# Fitting a nanobody to the helices of a NUDIX hydrolase

Let us begin with a valine. It sat at the start of a helix in our target, a NUDIX hydrolase from Mycobacteroides, where a nanobody could reach both its greasy side chain and its polar backbone. Every structure and outcome you will meet here was computed, and none was measured.

The target: MSFSVGVAGIVINETDVLIIQRADSGTWESSGGVLEHGETFVEGVRREVLEETGVIVDVHELAVCYLNTSKHVVALAFRCTPQSGTPRPGAESLAVQWVPVAEAVARLNPVFAIRVSDALRPSGQPAVCHHDGVTLIDCRPQGR

The starting nanobody: EVQLVESGGGLVQAGGSLRLSCVASGINPNLEFAAWYRQPPGNERDWVATIYREQLAYADSVKGRFTVSRDNAKNTLYLQMNSLEPEDTATYYCWDVTRNIWGQGTLVTVSS

Predicted complex (target, then binder):
């Protein structure tokens, strides 16, 4: 039994966020995927965002570490800002859109909407959270 | 920690109006990133409206009838509901998205 490591880029431009529609599930999420052998976290985030969206990003601080207890995935979500590139779908995405943060709440699974909120916080302390893919179980520090 | 308390619900006839309030209290109780959801009887919670800084977004079913606003001095989020319909009957919840904190809800019943 093993865990996989996922990385995600929460790409923010002022008050817009970049979201993708997953080809496999049809759901809207932040860009991300499995960390590949030989990559650093920054390299993995940059690669996944580029592959899925066509956007080259600057990768900034870790916003949150999530453990998906149902799928056995540790996901590290980083705050990112766009550097270049025009958004377009990749092989694993049906759509890629810049949306106002307020609209993203409606489109994203609540677990993933909270990742956007975590990336928008001015705090320098990352959160550590647990979820089961549907429900947030807990986060540290508390009261986030 | 922050707590949210909704109020302003009640019974109203179709075509009427209500204003809901969500008061945040505690340490640093701003509502910069917050939302209204509603749960009709026997159904799941549905998104109603979101506010993030100056951005506002509304569900299609409430556009033009509902307005979300915030009073930062009072740490209060409002939902002005006009032209109410029986389908708007639900328990309305305030969600502080940043802190992932929900209020306890306030019931709105719209009679025909």
């Amino acid at each position: 039994m093993s865990f996989s490591v996922g990385v995600a880029g929460i790409v923010i431009n002022e008050t817009d966020v970049l979201i993708i529609q997953r080809a496999d599930s049809g759901t809207w999420e932040s860009s991300g995927g499995v960390l590949e052998h030989g990559e650093t976290f920054v390299e993995g985030v940059r690669r996944e965002v580029l592959e899925e969206t066509g956007v080259i990003v600057d990768v900034h601080e870790l916003a949150v570490c999530y453990l998906n207890t149902s799928k056995h995935v540790v996901a590290l979500a980083f705050r990112c800002t766009p550097q270049s590139g025009t958004p377009r779908p990749g092989a694993e995405s049906l759509a890629v859109q810049w949306v106002p943060v307020a609209e993203a709440v409606a489109r994203l699974n609540p677990v993933f909407a909270i990742r956007v909120s975590d990336a928008l916080r001015p705090s320098g302390q990352p959160a550590v959270c647990h979820h089961d893919g549907v429900t947030l179980i807990d986060c540290r520090p508390q009261g986030r | 920690e922050v707590q949210l308390v909704e109020s302003g619900g009640g019974l109203v006839q179709a075509g009427g109006s209500l204003r809901l309030s969500c008061v945040a209290s505690g340490i640093n109780p701003n509502l910069e990133f917050a939302a209204w959801y509603r749960q009709p009887p026997g159904n799941e919670r549905d998104w109603v409206a979101t506010i993030y800084r100056e951005q506002l977004a509304y569900a299609d079913s409430v556009k033009g009838r509902f307005t979300v606003s915030r009073d930062n001095a009072k740490n209060t989020l409002y939902l002005q509901m006009n032209s109410l319909e029986p389908e708007d009957t639900a328990t309305y919840y305030c969600w502080d998205v940043t802190r992932n904190i929900w209020g306890q809800g306030t019931l709105v019943t719209v009679s025909s």

Numbering ran sequentially along each chain, without an antibody scheme. Our valine was the target's Val101, part of a nonpolar helical surface with Ala102, Val105, Ala106, Ile114 and Leu120. The nanobody covered this surface with all its CDR loops and the framework residue Trp47. Each design was made from the best so far, the incumbent, and compared with it.

## 1. Tyr52Arg

Against the target, the Tyr52Arg variant was predicted to perform far worse than the incumbent. The nanobody's Tyr52, in CDR2, had rested on the target's Thr15, Val101 and Leu120. With arginine there, no reliable binding arrangement emerged. A flexible, charged chain was probably a poor substitute for a flat ring on this largely nonpolar patch.

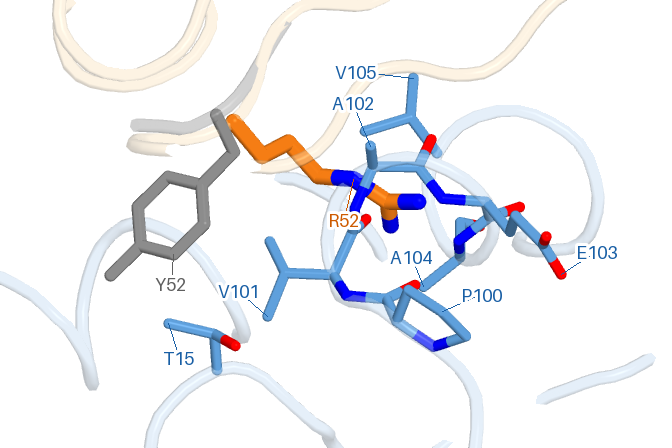
Tyr52Arg laid onto the earlier pose near target Thr15 and Val101, with the old side chain gray, the new one orange and target residues blue. The close-ups each come from a single predicted structure, whose polar contacts are dashed; a bond that most other predictions lack is treated as absent in the text.

## 2. Tyr52Pro and Ala57Asp

Introduced together, Tyr52Pro and Ala57Asp produced a large loss in predicted binding. The ring at 52 was gone again, and CDR2's Ala57, which had lain against the target's Ala102 and Glu103, now carried a negative charge. Proline could have distorted the loop, or aspartate could have repelled Glu103. The complex was too uncertain to tell us which.

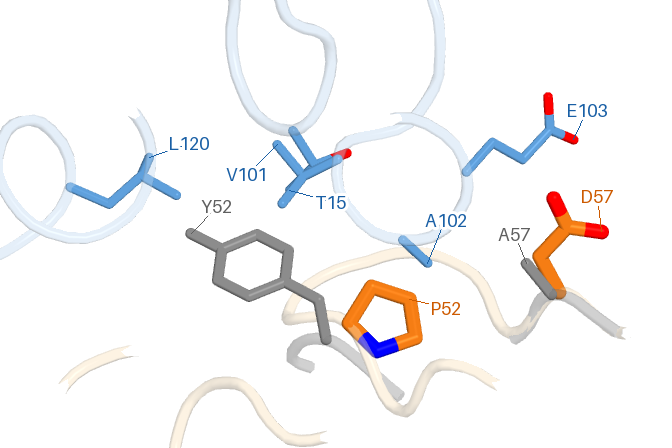
Tyr52Pro and Ala57Asp laid onto the earlier pose, with target Thr15, Val101, Ala102 and Glu103.

## 3. Phe33His and Val97Gln

With Phe33His and Val97Gln, predicted affinity fell sharply. Consider where the nanobody's Phe33 had been: reaching from CDR1 to the target's Val101, Val105, Ser117 and Leu120. Val97, in CDR3, had only grazed Ser117. Both substitutions brought polar groups toward a greasy surface, which may explain why the variant found no convincing fit.

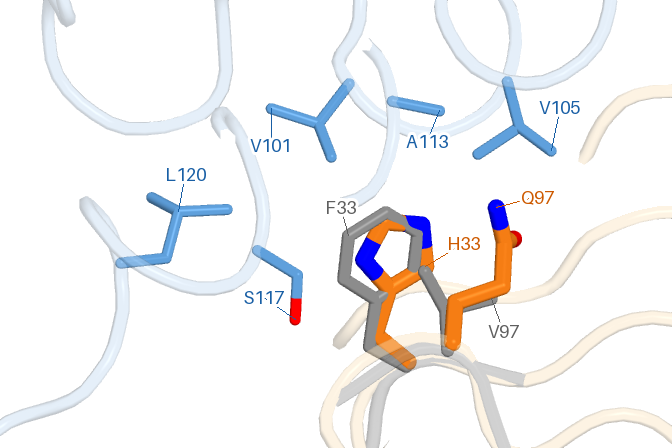
Phe33His and Val97Gln laid onto the earlier pose, with target Val101, Val105, Ser117 and Leu120.

## 4. Tyr52Ala and Arg53Glu

The variant carrying Tyr52Ala and Arg53Glu fared far worse than the incumbent in the prediction, and its placement was uncertain. Alanine was too short to replace tyrosine's reach across the target's Val101 and Leu120. The neighboring Arg53 had merely brushed Thr15, so I would suspect the missing ring, although the charge reversal could also have contributed.

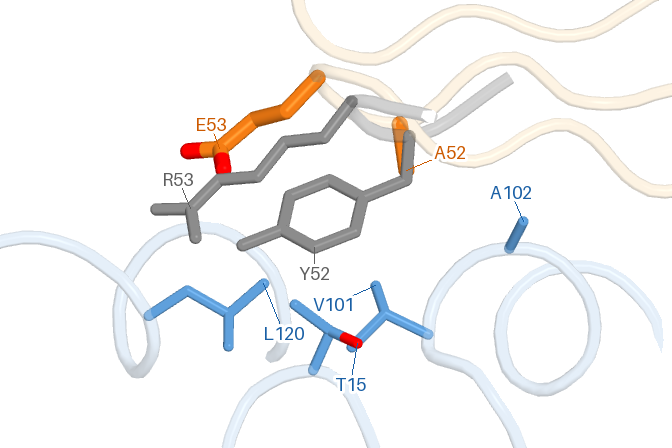
Tyr52Ala and Arg53Glu beside target Thr15, Val101 and Leu120.

## 5. Gln55His and Ala57Tyr

Gln55His and Ala57Tyr together cost a great deal of predicted binding. CDR2's Gln55 had hydrogen-bonded to the backbone of the target's Thr15, Val101 and Ala102, and to Thr15's side chain, while leaning on Pro100. Histidine may have been unable to reproduce that geometry, and tyrosine may have crowded Ala102 and Glu103. No dependable structure emerged to settle the question.

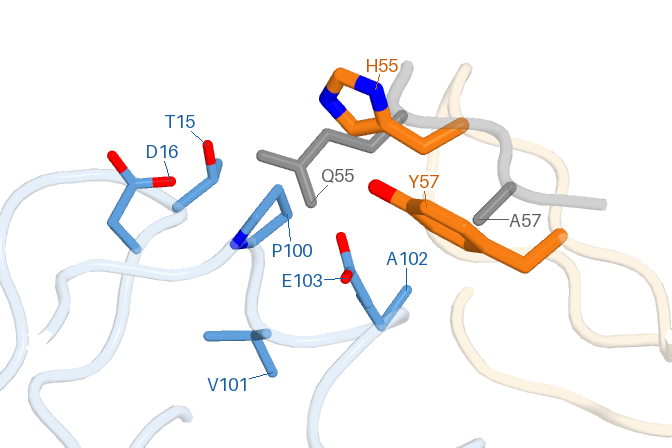
Gln55His and Ala57Tyr beside target Thr15, Pro100, Val101, Ala102 and Glu103.

## 6. Thr98Gly

The Thr98Gly variant's predicted affinity increased, and it became the incumbent. CDR3's Thr98 had pressed against the target's Arg121 and made a backbone hydrogen bond to Ser117. Glycine gave up the packing but kept the bond, while the framework's Tyr37 came into contact with the target's Val105. Why would losing a side chain help? Perhaps a more flexible loop let the nanobody settle better.

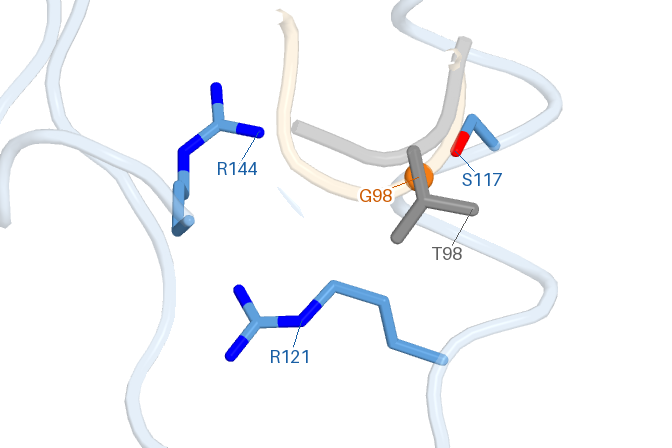
Thr98Gly beside target Ser117, Arg121 and Arg144.

## 7. Leu56Ile and Val97Leu

With Leu56Ile and Val97Leu, the nanobody was predicted to outperform the incumbent, so both were carried forward. Position 56, in CDR2, just skimmed the target's Ala102 before and after. Position 97 by now had a backbone hydrogen bond to Ser117, and leucine preserved it while reaching Val105. That added nonpolar contact offered a plausible explanation, but neither substitution was tested alone.

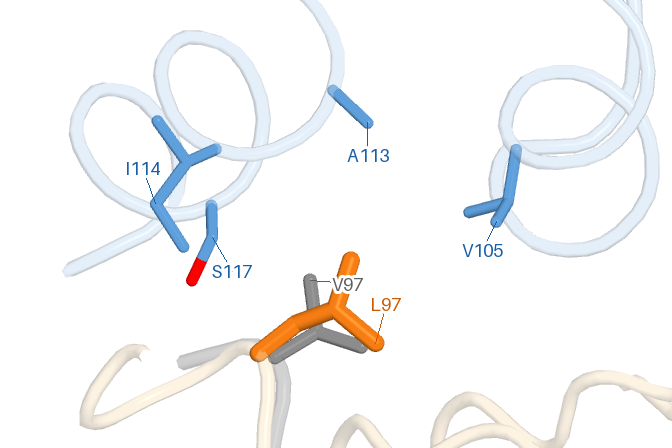
Val97Leu among target Val105, Ala113, Ile114 and Ser117.

## 8. Gln55Lys

Introduced into the incumbent, Gln55Lys weakened predicted binding. Glutamine's hydrogen bonds to the target's Thr15, Val101 and Ala102 disappeared, as did its packing on Pro100, leaving lysine in faint contact with Thr15 and Ala102. An amide can both donate and accept hydrogen bonds, whereas lysine's charged tip only donates. That probably mattered at the start of a helix, where backbone NH groups need acceptors.

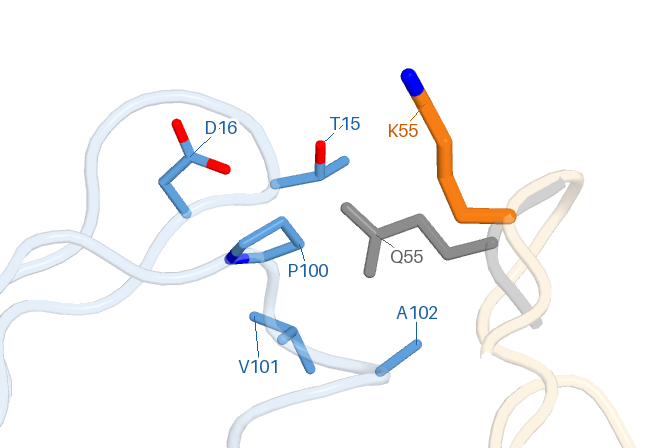
Gln55Lys beside target Thr15, Pro100, Val101 and Ala102.

## 9. Phe33Glu and Gly98Arg

Predicted affinity dropped steeply with Phe33Glu and Gly98Arg, and the nanobody could not be placed with confidence. Glutamate put a charge where the ring had met the target's Val101, Val105 and Leu120. Arginine added bulk and positive charge where glycine, in this incumbent, lay lightly against the target's Ser117, Arg121 and Arg144. Either change might have been enough.

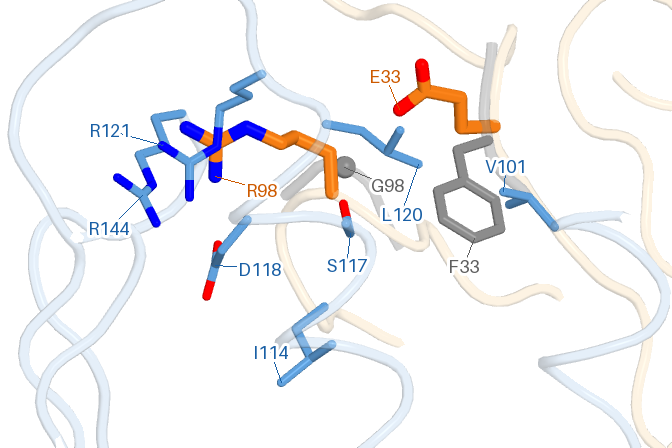
Phe33Glu and Gly98Arg laid onto the earlier pose, with target Val101, Leu120, Arg121 and Arg144.

## 10. Arg99Thr

The Arg99Thr variant did better than the incumbent in the prediction and took its place. CDR3's Arg99 had packed against Gly143 and Arg144 at the end of the target chain, and threonine scarcely touched them. So the contacts alone did not explain the gain. Removing a positive charge beside the target's arginine may have relieved some repulsion.

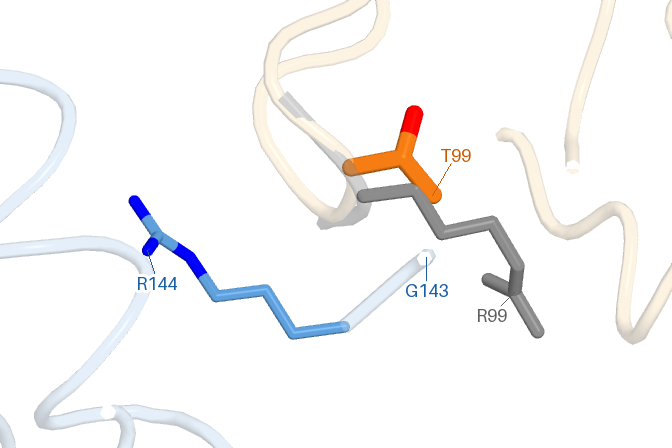
Arg99Thr beside target Gly143 and Arg144.

## 11. Phe33Asn

On its own, Phe33Asn caused a large loss in predicted binding, with no trustworthy complex. Here we could finally judge position 33 without a second substitution. A small polar amide presumably could not replace the ring's broad contact with the target's Val101, Val105, Ser117 and Leu120, and would have been costly to bury there.

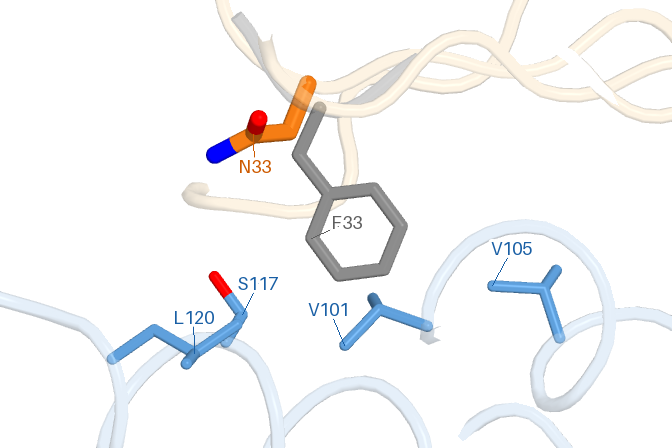
Phe33Asn among target Val101, Val105, Ser117 and Leu120.

## 12. Phe33Tyr and Tyr52Leu

With Phe33Tyr and Tyr52Leu, predicted affinity decreased greatly and the arrangement became uncertain. Notice how mild these looked: one added a hydroxyl, and the other kept a nonpolar side chain. Yet both original rings had shared the target's Val101 and Leu120. The hydroxyl may have lacked room, or leucine may have covered too little, and the pairing left both possibilities open.

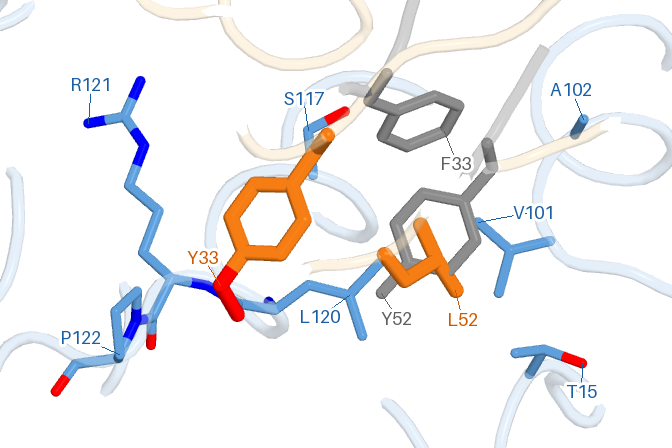
Phe33Tyr and Tyr52Leu beside target Thr15, Val101, Ser117 and Leu120.

## 13. Thr50Gln

The Thr50Gln variant was predicted to perform far worse than the incumbent. The nanobody's Thr50, at the base of CDR2, had nestled against the target's Ala102 and Val105, and glutamine yielded no clear binding mode. A longer chain with a polar tip was probably hard to accommodate so close to the helix.

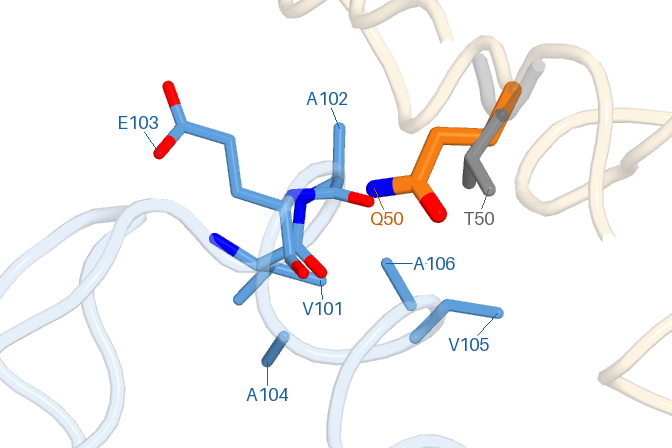
Thr50Gln laid onto the earlier pose, with target Ala102, Val105 and Ala106.

## 14. Gln55Trp

Gln55Trp produced a large loss in predicted binding. Tryptophan did rest on the target's Thr15, but glutamine's hydrogen bonds to Thr15, Val101 and Ala102 were gone, along with the Pro100 contact. Taken with lysine and, less directly, histidine, this suggested that the site needed a precisely placed amide, for which bulk was no replacement.

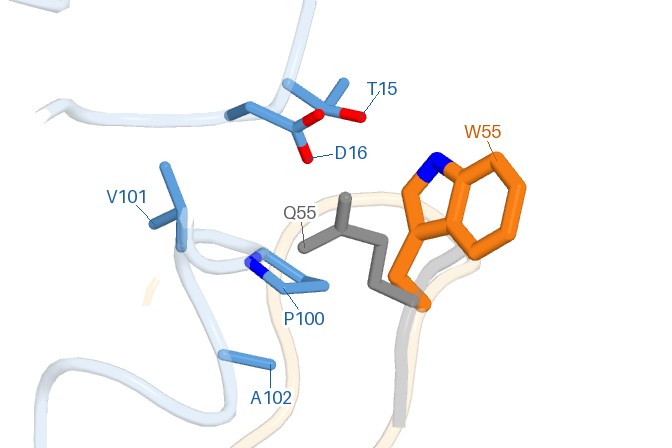
Gln55Trp beside target Thr15, Pro100, Val101 and Ala102.

## 15. Tyr52Met and Gly98Asp

The predicted affinity of the variant with Tyr52Met and Gly98Asp fell a long way, and its position on the target was unresolved. Methionine was nonpolar but lacked the flat face that had covered the target's Thr15, Val101 and Leu120. Gly98 had by now formed a backbone hydrogen bond to the target's Arg121. Aspartate might have attracted that arginine, but could also have restricted the loop, and we could not apportion the loss.

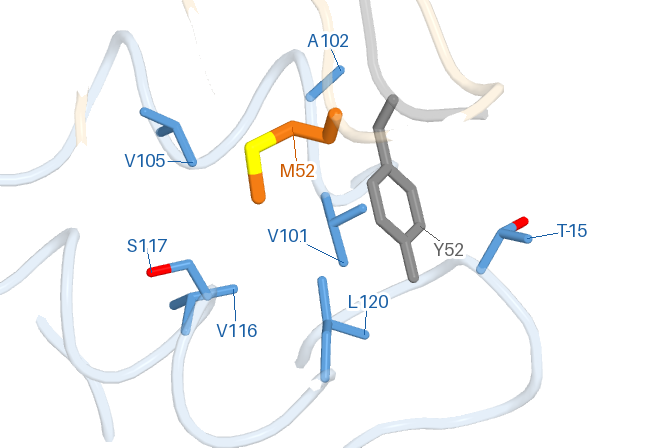
Tyr52Met beside target Thr15, Val101 and Leu120.

## 16. Thr99Asn

Against the target, the Thr99Asn variant was predicted to perform on par with the incumbent, so threonine stayed. Both side chains made only glancing contact with the target's Gly143 and Arg144. This fitted the idea that the earlier gain came from removing arginine, with either small neutral residue serving about equally well.

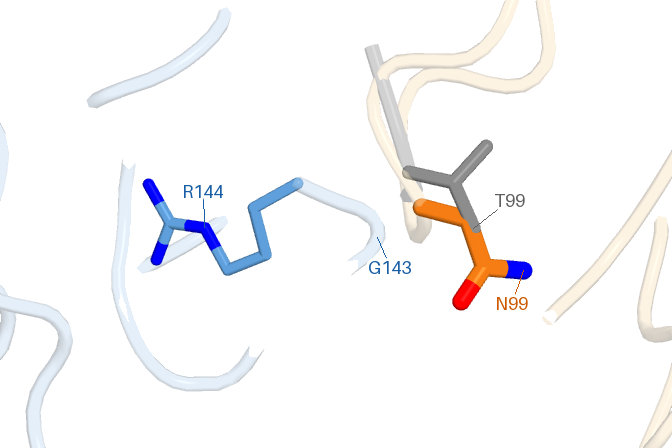
Thr99Asn beside target Gly143 and Arg144.

## The final design

The best design overall came from design 10 and carried Leu56Ile, Val97Leu, Thr98Gly and Arg99Thr. It was predicted to bind far better than the starting nanobody, with a confidently modelled interface.

Its sequence: EVQLVESGGGLVQAGGSLRLSCVASGINPNLEFAAWYRQPPGNERDWVATIYREQIAYADSVKGRFTVSRDNAKNTLYLQMNSLEPEDTATYYCWDLGTNIWGQGTLVTVSS

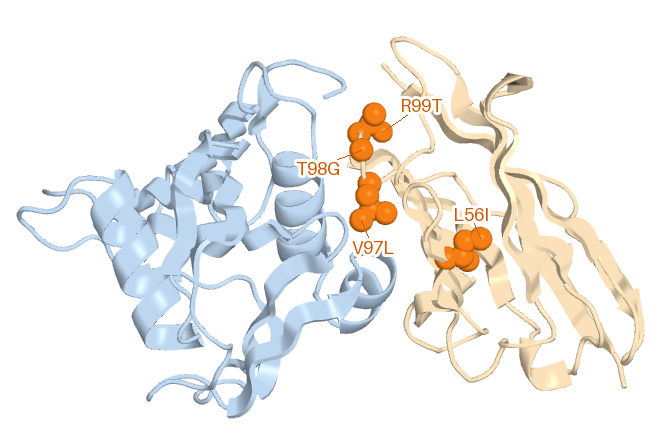
The final complex, with the target pale blue, the nanobody pale orange and the side chains that differ from the start as orange spheres.

## What this target wanted

So what should you take away? The predictions favored the nanobody's Phe33 and Tyr52 as an aromatic cover over the target's Val101 and Leu120. Every design that changed either fared far worse, although only Phe33Asn and Tyr52Arg were tested alone. They also favored Gln55, whose amide met the backbone around that valine, and a compact Thr50 against Ala102 and Val105. Ala57 stayed small beside Glu103, on weaker evidence from paired substitutions. Trp47, Trp95 and Asn100 contacted the helices too, but were never varied.

In CDR3, the predictions favored glycine at 98, bonding through its backbone, and a small neutral residue at 99. Leucine at 97, which arrived together with Ile56, ended up against the target's Val105, Ala113 and Ile114. They disfavored charged or small polar replacements for the rings, a longer polar chain at 50, lysine or tryptophan at 55, and an arginine beside the target's Arg144.